Designing a minibinder against a DUF2147 protein

The target is a DUF2147 domain-containing protein from Planktotalea arctica.

Target sequence: MDFFEMQWSGFITALFLSLAPLVAQAENPIGTWHTEPDAKKQTAHVLVTKCGTGFCGKMVRAFDQSGKQIAHKNVGKRLFWDAKPIGKGDFAGRAYVPLLGKDFPATMTVTNSRMIVKGCGGPVCKSQRWTRVN

Starting binder sequence: GLTDSELESLVIFASFAMEDLGLIDTPEEVEALAKRIREFAKEAKPSSPPSEEEIEAIREKAKEIVLSN

Folding the sequences together gives this model.
Amino acid sequence: MDFFEMQWSGFITALFLSLAPLVAQAENPIGTWHTEPDAKKQTAHVLVTKCGTGFCGKMVRAFDQSGKQIAHKNVGKRLFWDAKPIGKGDFAGRAYVPLLGKDFPATMTVTNSRMIVKGCGGPVCKSQRWTRVN
Amino acid sequence: GLTDSELESLVIFASFAMEDLGLIDTPEEVEALAKRIREFAKEAKPSSPPSEEEIEAIREKAKEIVLSN
């Protein structure tokens, strides 16, 4: 039994396997996200899909404080678009801000079950925390 | 005085602050507030860039405006 050659072969195999899994852990924004409550205590579901070379988020449902689905003028509208990776689970794109009736540069920080959506008009920033539905 | 960009930033800041308090929630309300804030800033002549104290004065003025309506 050649103990030296078995150790060498096992060591090389382990190195190759340990490198591959770490590269595959990209944060994935695709799915349905639940927004934090607004000042009227309304929430929404935002569906994130691939669009063009990036990702888009569209409001697909809105809810009142009790969680009952309601009609809302922004259902069917894109809330963000052109979101492209900028490293470490971060994406950059543009977001529509309903209060202001305008879109702005935005970033999305995606972790396992959370997304931080941050929009900035110059030095002024507003952010929201969204939770993954699926 | 303030640049157009700095003034726009102050208006946006005040608008988000008032939305967070539940005092406004539409672009039309923002536009009405923005008009009043721009008038206030023209008279107050804040520095460029505005100081933290001047930014807070704009926020407090915005609150006064929306509560008086």

Every structure and effect on binding described here is a computed estimate, presumably reasonable but not measured.

Trial 1. Swapping binder residues Ile24Phe and Pro27Leu is predicted to impair binding severely. In the parent, here the starting design, loop residue Ile24 rests against target Leu99, while Pro27 in helix 2 meets target Leu99 and Leu100. The variant cannot be placed reliably on the target. Both replacements are hydrophobic, so size or backbone shape may matter as much as nonpolar character.

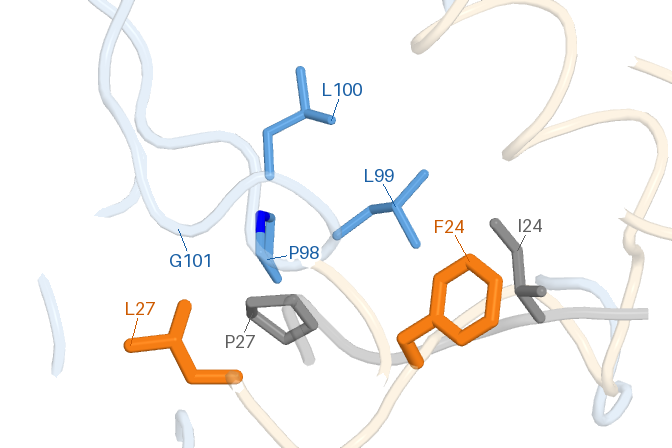
Ile24Phe and Pro27Leu overlaid on the parent's pose near target Leu99 and Leu100, with old side chains gray, new ones orange and target residues blue. The close-ups each come from a single predicted structure, whose polar contacts are dashed; only those that persist from model to model count as bonds in the text.

Trial 2. Glu19Asp with Ile24Val is expected to give a much weaker binder. Glu19, in helix 1, and Ile24 both touch target Leu99 in the parent. Each swap removes a carbon, which may leave that leucine less well covered, though the variant's position is too uncertain to tell.

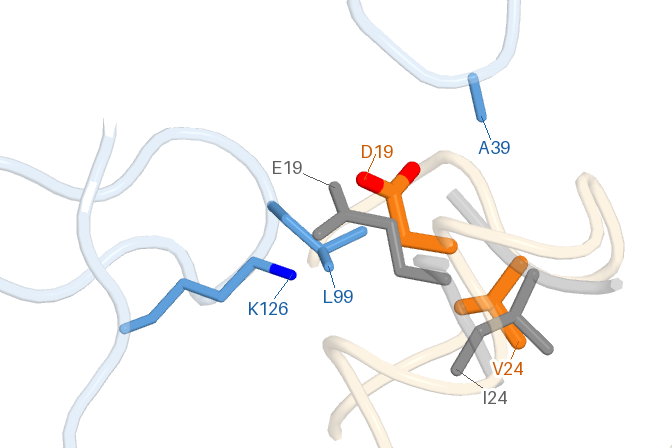
Glu19Asp and Ile24Val near target Leu99 and Lys126.

Trial 3. The helix 1 swaps Glu8Trp and Ile12Trp are predicted to diminish binding. Glu8 forms a salt bridge with target Lys102, whereas Trp8 makes no lasting contact. Trp12 keeps the contacts of Ile12 with target Leu100 and Phe104 but trades Val124 for Gly121. The added rings apparently fail to repay what is lost.

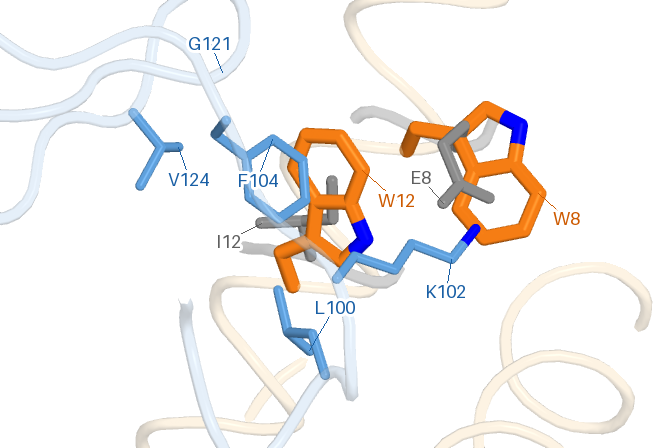
Glu8Trp and Ile12Trp with target Leu100, Lys102, Phe104, Gly121 and Val124.

Trial 4. Together, Asp25Gln and Pro27Glu are predicted to destabilize the complex greatly. The parent's loop residue Asp25 pairs with target Lys40, a salt bridge that neutral glutamine cannot make. Glu27 meanwhile brings a charge to a position facing the target's leucines. Either could explain why no dependable binding arrangement emerges.

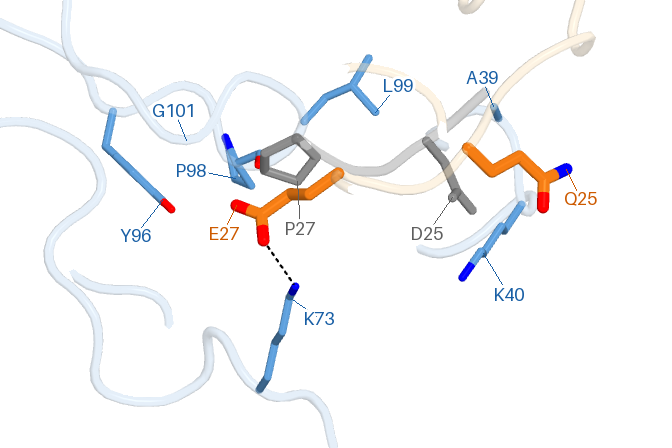
Asp25Gln and Pro27Glu near target Lys40, Leu99 and Gly101.

Trial 5. The variant carrying Glu19Gln and Ile24Leu is expected to be a weaker binder. Gln19 still lies against target Leu99, as the glutamate did, but Leu24 only grazes it. Leucine matches isoleucine in size but branches differently, so a poorer fit is plausible. Losing the charge at position 19 may also contribute.

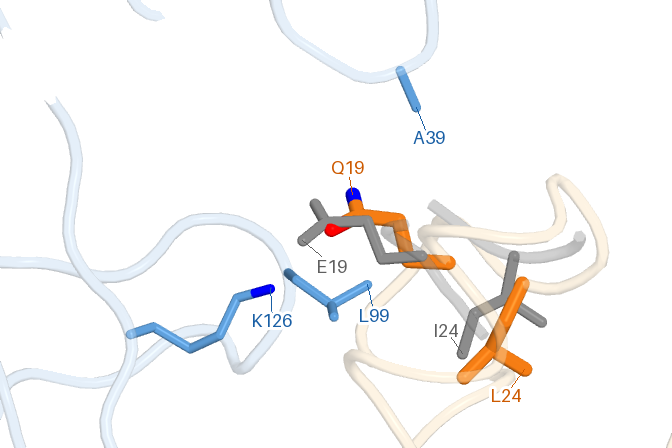
Glu19Gln and Ile24Leu near target Leu99 and Lys126.

Trial 6. Combining Phe16Asp with Glu19Asp is predicted to diminish binding sharply. From helix 1, the parent's Phe16 contacts target Val97, Leu99, Leu100 and Lys126. Aspartate replaces that broad ring with a small charged group, which is costly to bury, while Asp19 shortens another contact with target Leu99. The variant has no well-defined position on the target.

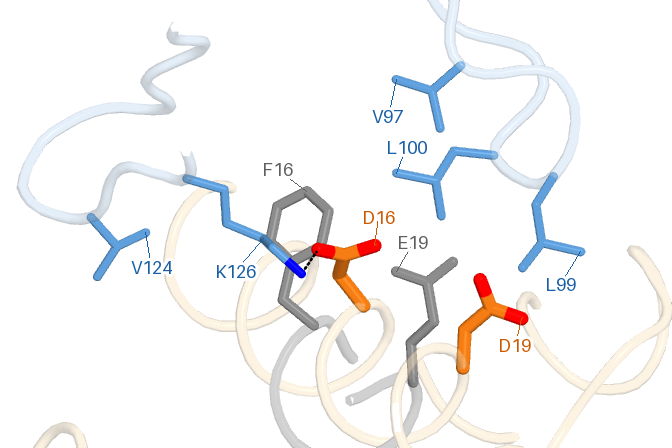
Phe16Asp and Glu19Asp with target Val97, Leu99, Leu100 and Lys126.

Trial 7. Glu19Gln and Val30Leu are predicted to impair binding greatly. Val30, in helix 2, sits against target Leu99 and Leu100 in the parent, but the variant's placement is unresolved. Since Gln19 was compatible with a defined interface in trial 5, crowding by Leu30 is a reasonable suspicion, although that swap is not isolated.

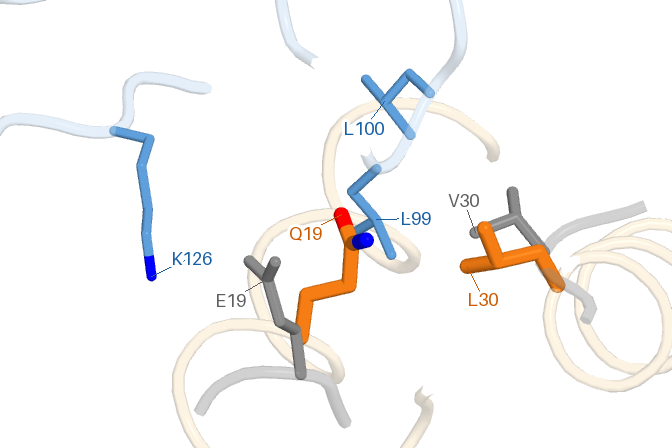
Glu19Gln and Val30Leu overlaid on the parent's pose near target Leu99, Leu100 and Lys126.

Trial 8. With Phe16Leu and Val30Arg, the design is expected to be a far weaker binder. Both original residues cover target Leu99 and Leu100. Leucine offers less surface than phenylalanine, and arginine brings a long, charged side chain to a nonpolar patch. No reliable model of the complex is available to separate these effects.

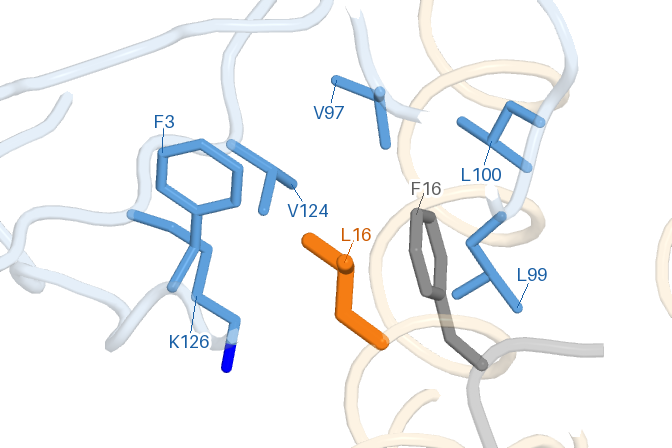
Phe16Leu with target Val97, Leu99, Leu100, Val124 and Lys126.

Trial 9. The pair Phe13Gln and Glu19Ile is predicted to destabilize the complex severely, leaving its geometry uncertain. In the parent's helix 1, Phe13 leans on target Val124, a hydrophobic contact that glutamine would probably reproduce poorly. Isoleucine might seem a good neighbor for target Leu99, but it gives up the charge of Glu19 and favors helices less.

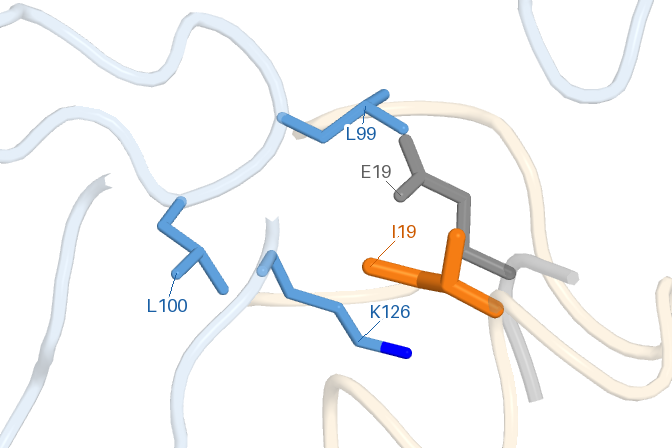
Glu19Ile near target Leu99, Leu100 and Lys126.

Trial 10. A large drop in binding is predicted for Glu19Thr with Asp20Glu. The parent's Asp20, in helix 1, forms a salt bridge with target Lys126. Glutamate keeps the charge but extends its reach, while the shorter Thr19 may lose touch with target Leu99. Neither explanation can be checked, because the variant does not dock convincingly.

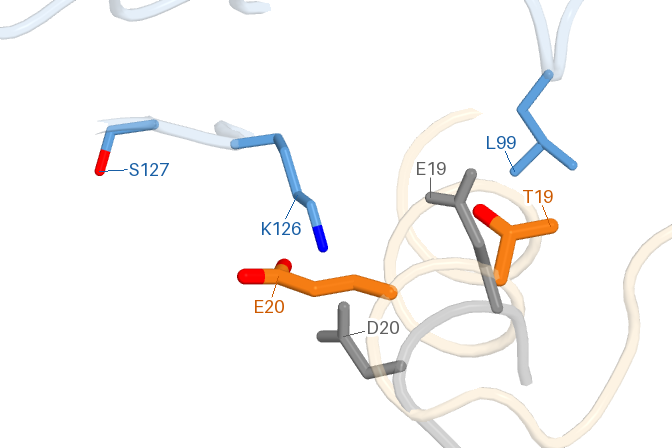
Glu19Thr and Asp20Glu overlaid on the parent's pose near target Leu99 and Lys126.

Trial 11. Ser5Lys and Ala34Gly are predicted to improve binding. Neither position 5 in helix 1 nor position 34 in helix 2 makes a persistent target contact, before or after the swaps, so the contacts do not explain the gain. Both swaps are carried forward in the new parent.

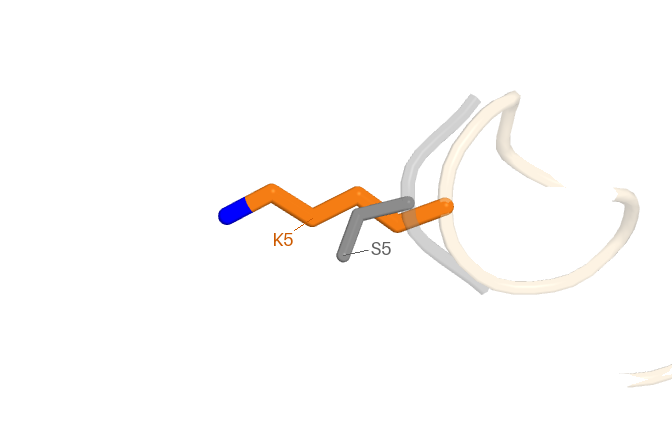
Ser5Lys, with no target residue close enough to be drawn.

Trial 12. Adding Phe16Asp and Pro27Gln to this parent is predicted to impair binding drastically. Phe16 and Pro27 both contact target Leu99 and Leu100, and Pro27 now also reaches target Gly101. Turning both polar probably strips the leucines of much of their hydrophobic cover. As in trial 6, a variant with Asp16 has no trustworthy placement.

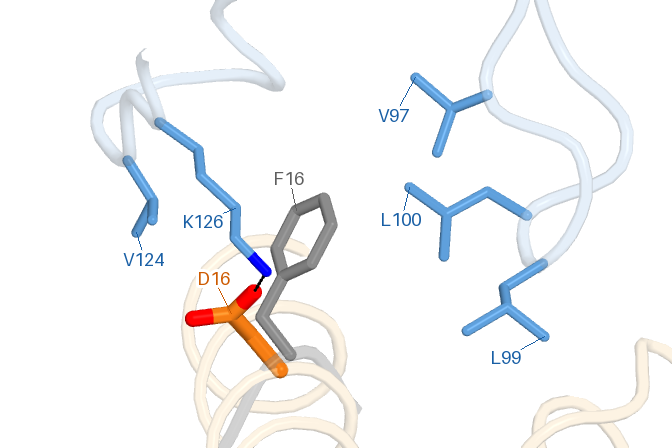
Phe16Asp with target Val97, Leu99, Leu100, Val124 and Lys126.

Trial 13. Ser9Ala with Ile55Leu is predicted to boost binding. Ala9, in helix 1, keeps the serine's contact with target Pro123. Alanine may better suit that nonpolar ring, and it also favors helices. Position 55, in helix 3, has no steady contact with the target as either residue, so any effect there is probably indirect. The credit cannot be divided, and both swaps join the parent.

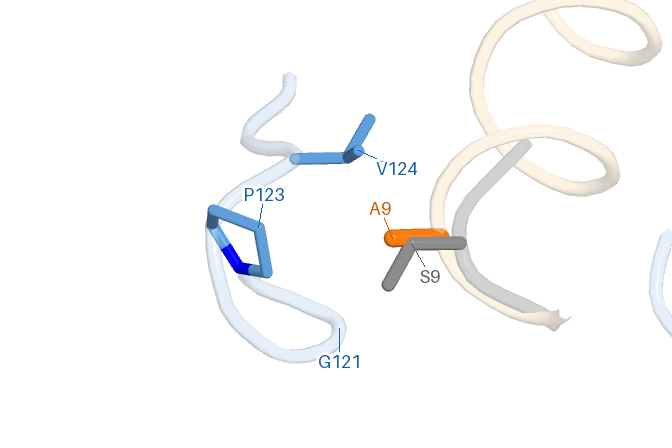
Ser9Ala with target Gly121, Pro123 and Val124.

Trial 14. Phe16Gln and Asp20Thr are expected to make a much weaker binder. In the current parent, Phe16 touches target Val124 as well as Val97, Leu99, Leu100 and Lys126. The swaps remove this ring along with the charge that pairs Asp20 with target Lys126. The double loss plausibly accounts for the variant's ill-defined position.

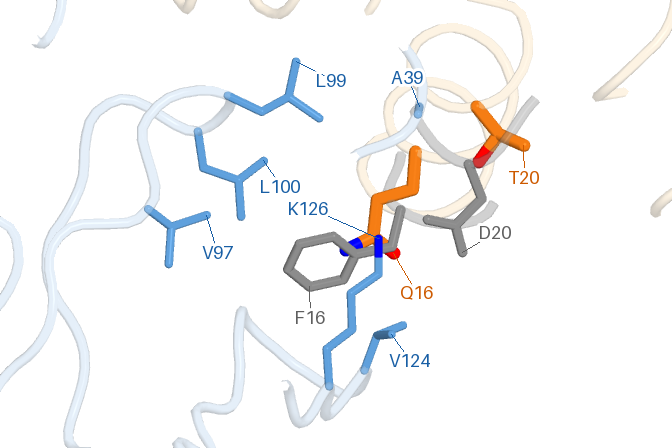
Phe16Gln and Asp20Thr with target Val97, Leu99, Leu100, Val124 and Lys126.

Trial 15. The swaps Ser15Thr and Val30Arg are predicted to diminish binding greatly. Ser15, in helix 1, only brushes target Leu99 and Leu100, whereas Val30 sits firmly against them. As in trial 8, a variant with Arg30 cannot be positioned with confidence. A bulky charge may be unwelcome here, though the extra methyl group of Thr15 could also interfere.

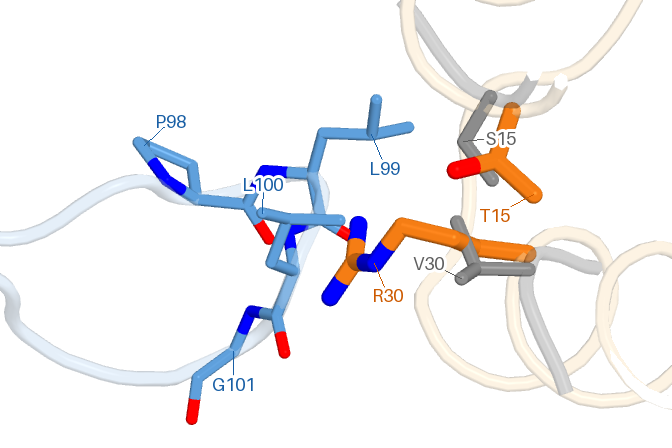
Ser15Thr and Val30Arg overlaid on the parent's pose near target Leu99 and Leu100.

Trial 16. Phe13Trp with Val30Ile is predicted to destabilize the complex markedly. Both swaps enlarge hydrophobic side chains, Phe13 against target Val124 and Val30 against target Leu99 and Leu100, yet no credible bound arrangement results. Every replacement tried at position 30 is larger than valine, which suggests limited room there.

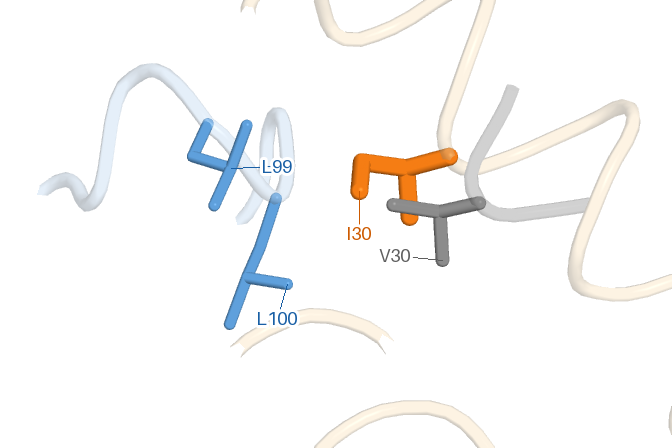
Val30Ile with target Leu99 and Leu100.

The best design overall comes from trial 13. It carries Ser5Lys, Ser9Ala, Ala34Gly and Ile55Leu, has a confidently modelled interface, and is expected to be a much stronger binder than the starting design.

Final binder sequence: GLTDKELEALVIFASFAMEDLGLIDTPEEVEALGKRIREFAKEAKPSSPPSEEELEAIREKAKEIVLSN

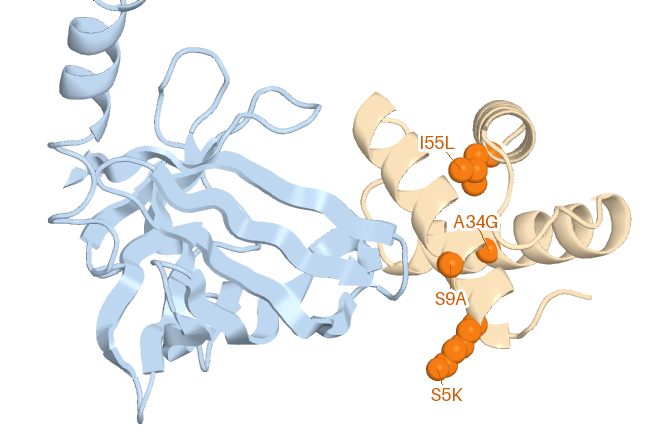
The whole final complex, with the target pale blue, the binder pale orange and side chains that differ from the start as orange spheres.

For this target, the predictions favor close-fitting hydrophobic cover around its Leu99 and Leu100. The binder supplies an aromatic ring at Phe16, branched side chains at Ile12 and Ile24, and compact ones at Pro27 and Val30. Binder Phe13 covers target Val124, and the small Ala9 meets target Pro123.

The modelled interface also pairs acidic binder residues with target lysines: Glu8 with Lys102, Asp25 with Lys40, and Asp20 with Lys126. In the final design, binder Glu19 joins the bridge to target Lys126 while still touching Leu99.

The predictions argue against removing these charges, putting polar groups at binder positions 13, 16, 27 or 30, shrinking Phe16, or enlarging the side chains at 12, 13, 24, 27 and 30. Even conservative swaps at positions 19 and 24 appear only in weaker predicted binders. Because all swaps come in pairs, these preferences for single positions remain inferences. The predicted gains come from leaving the main contacts intact and changing residues at the edge of the interface or away from it.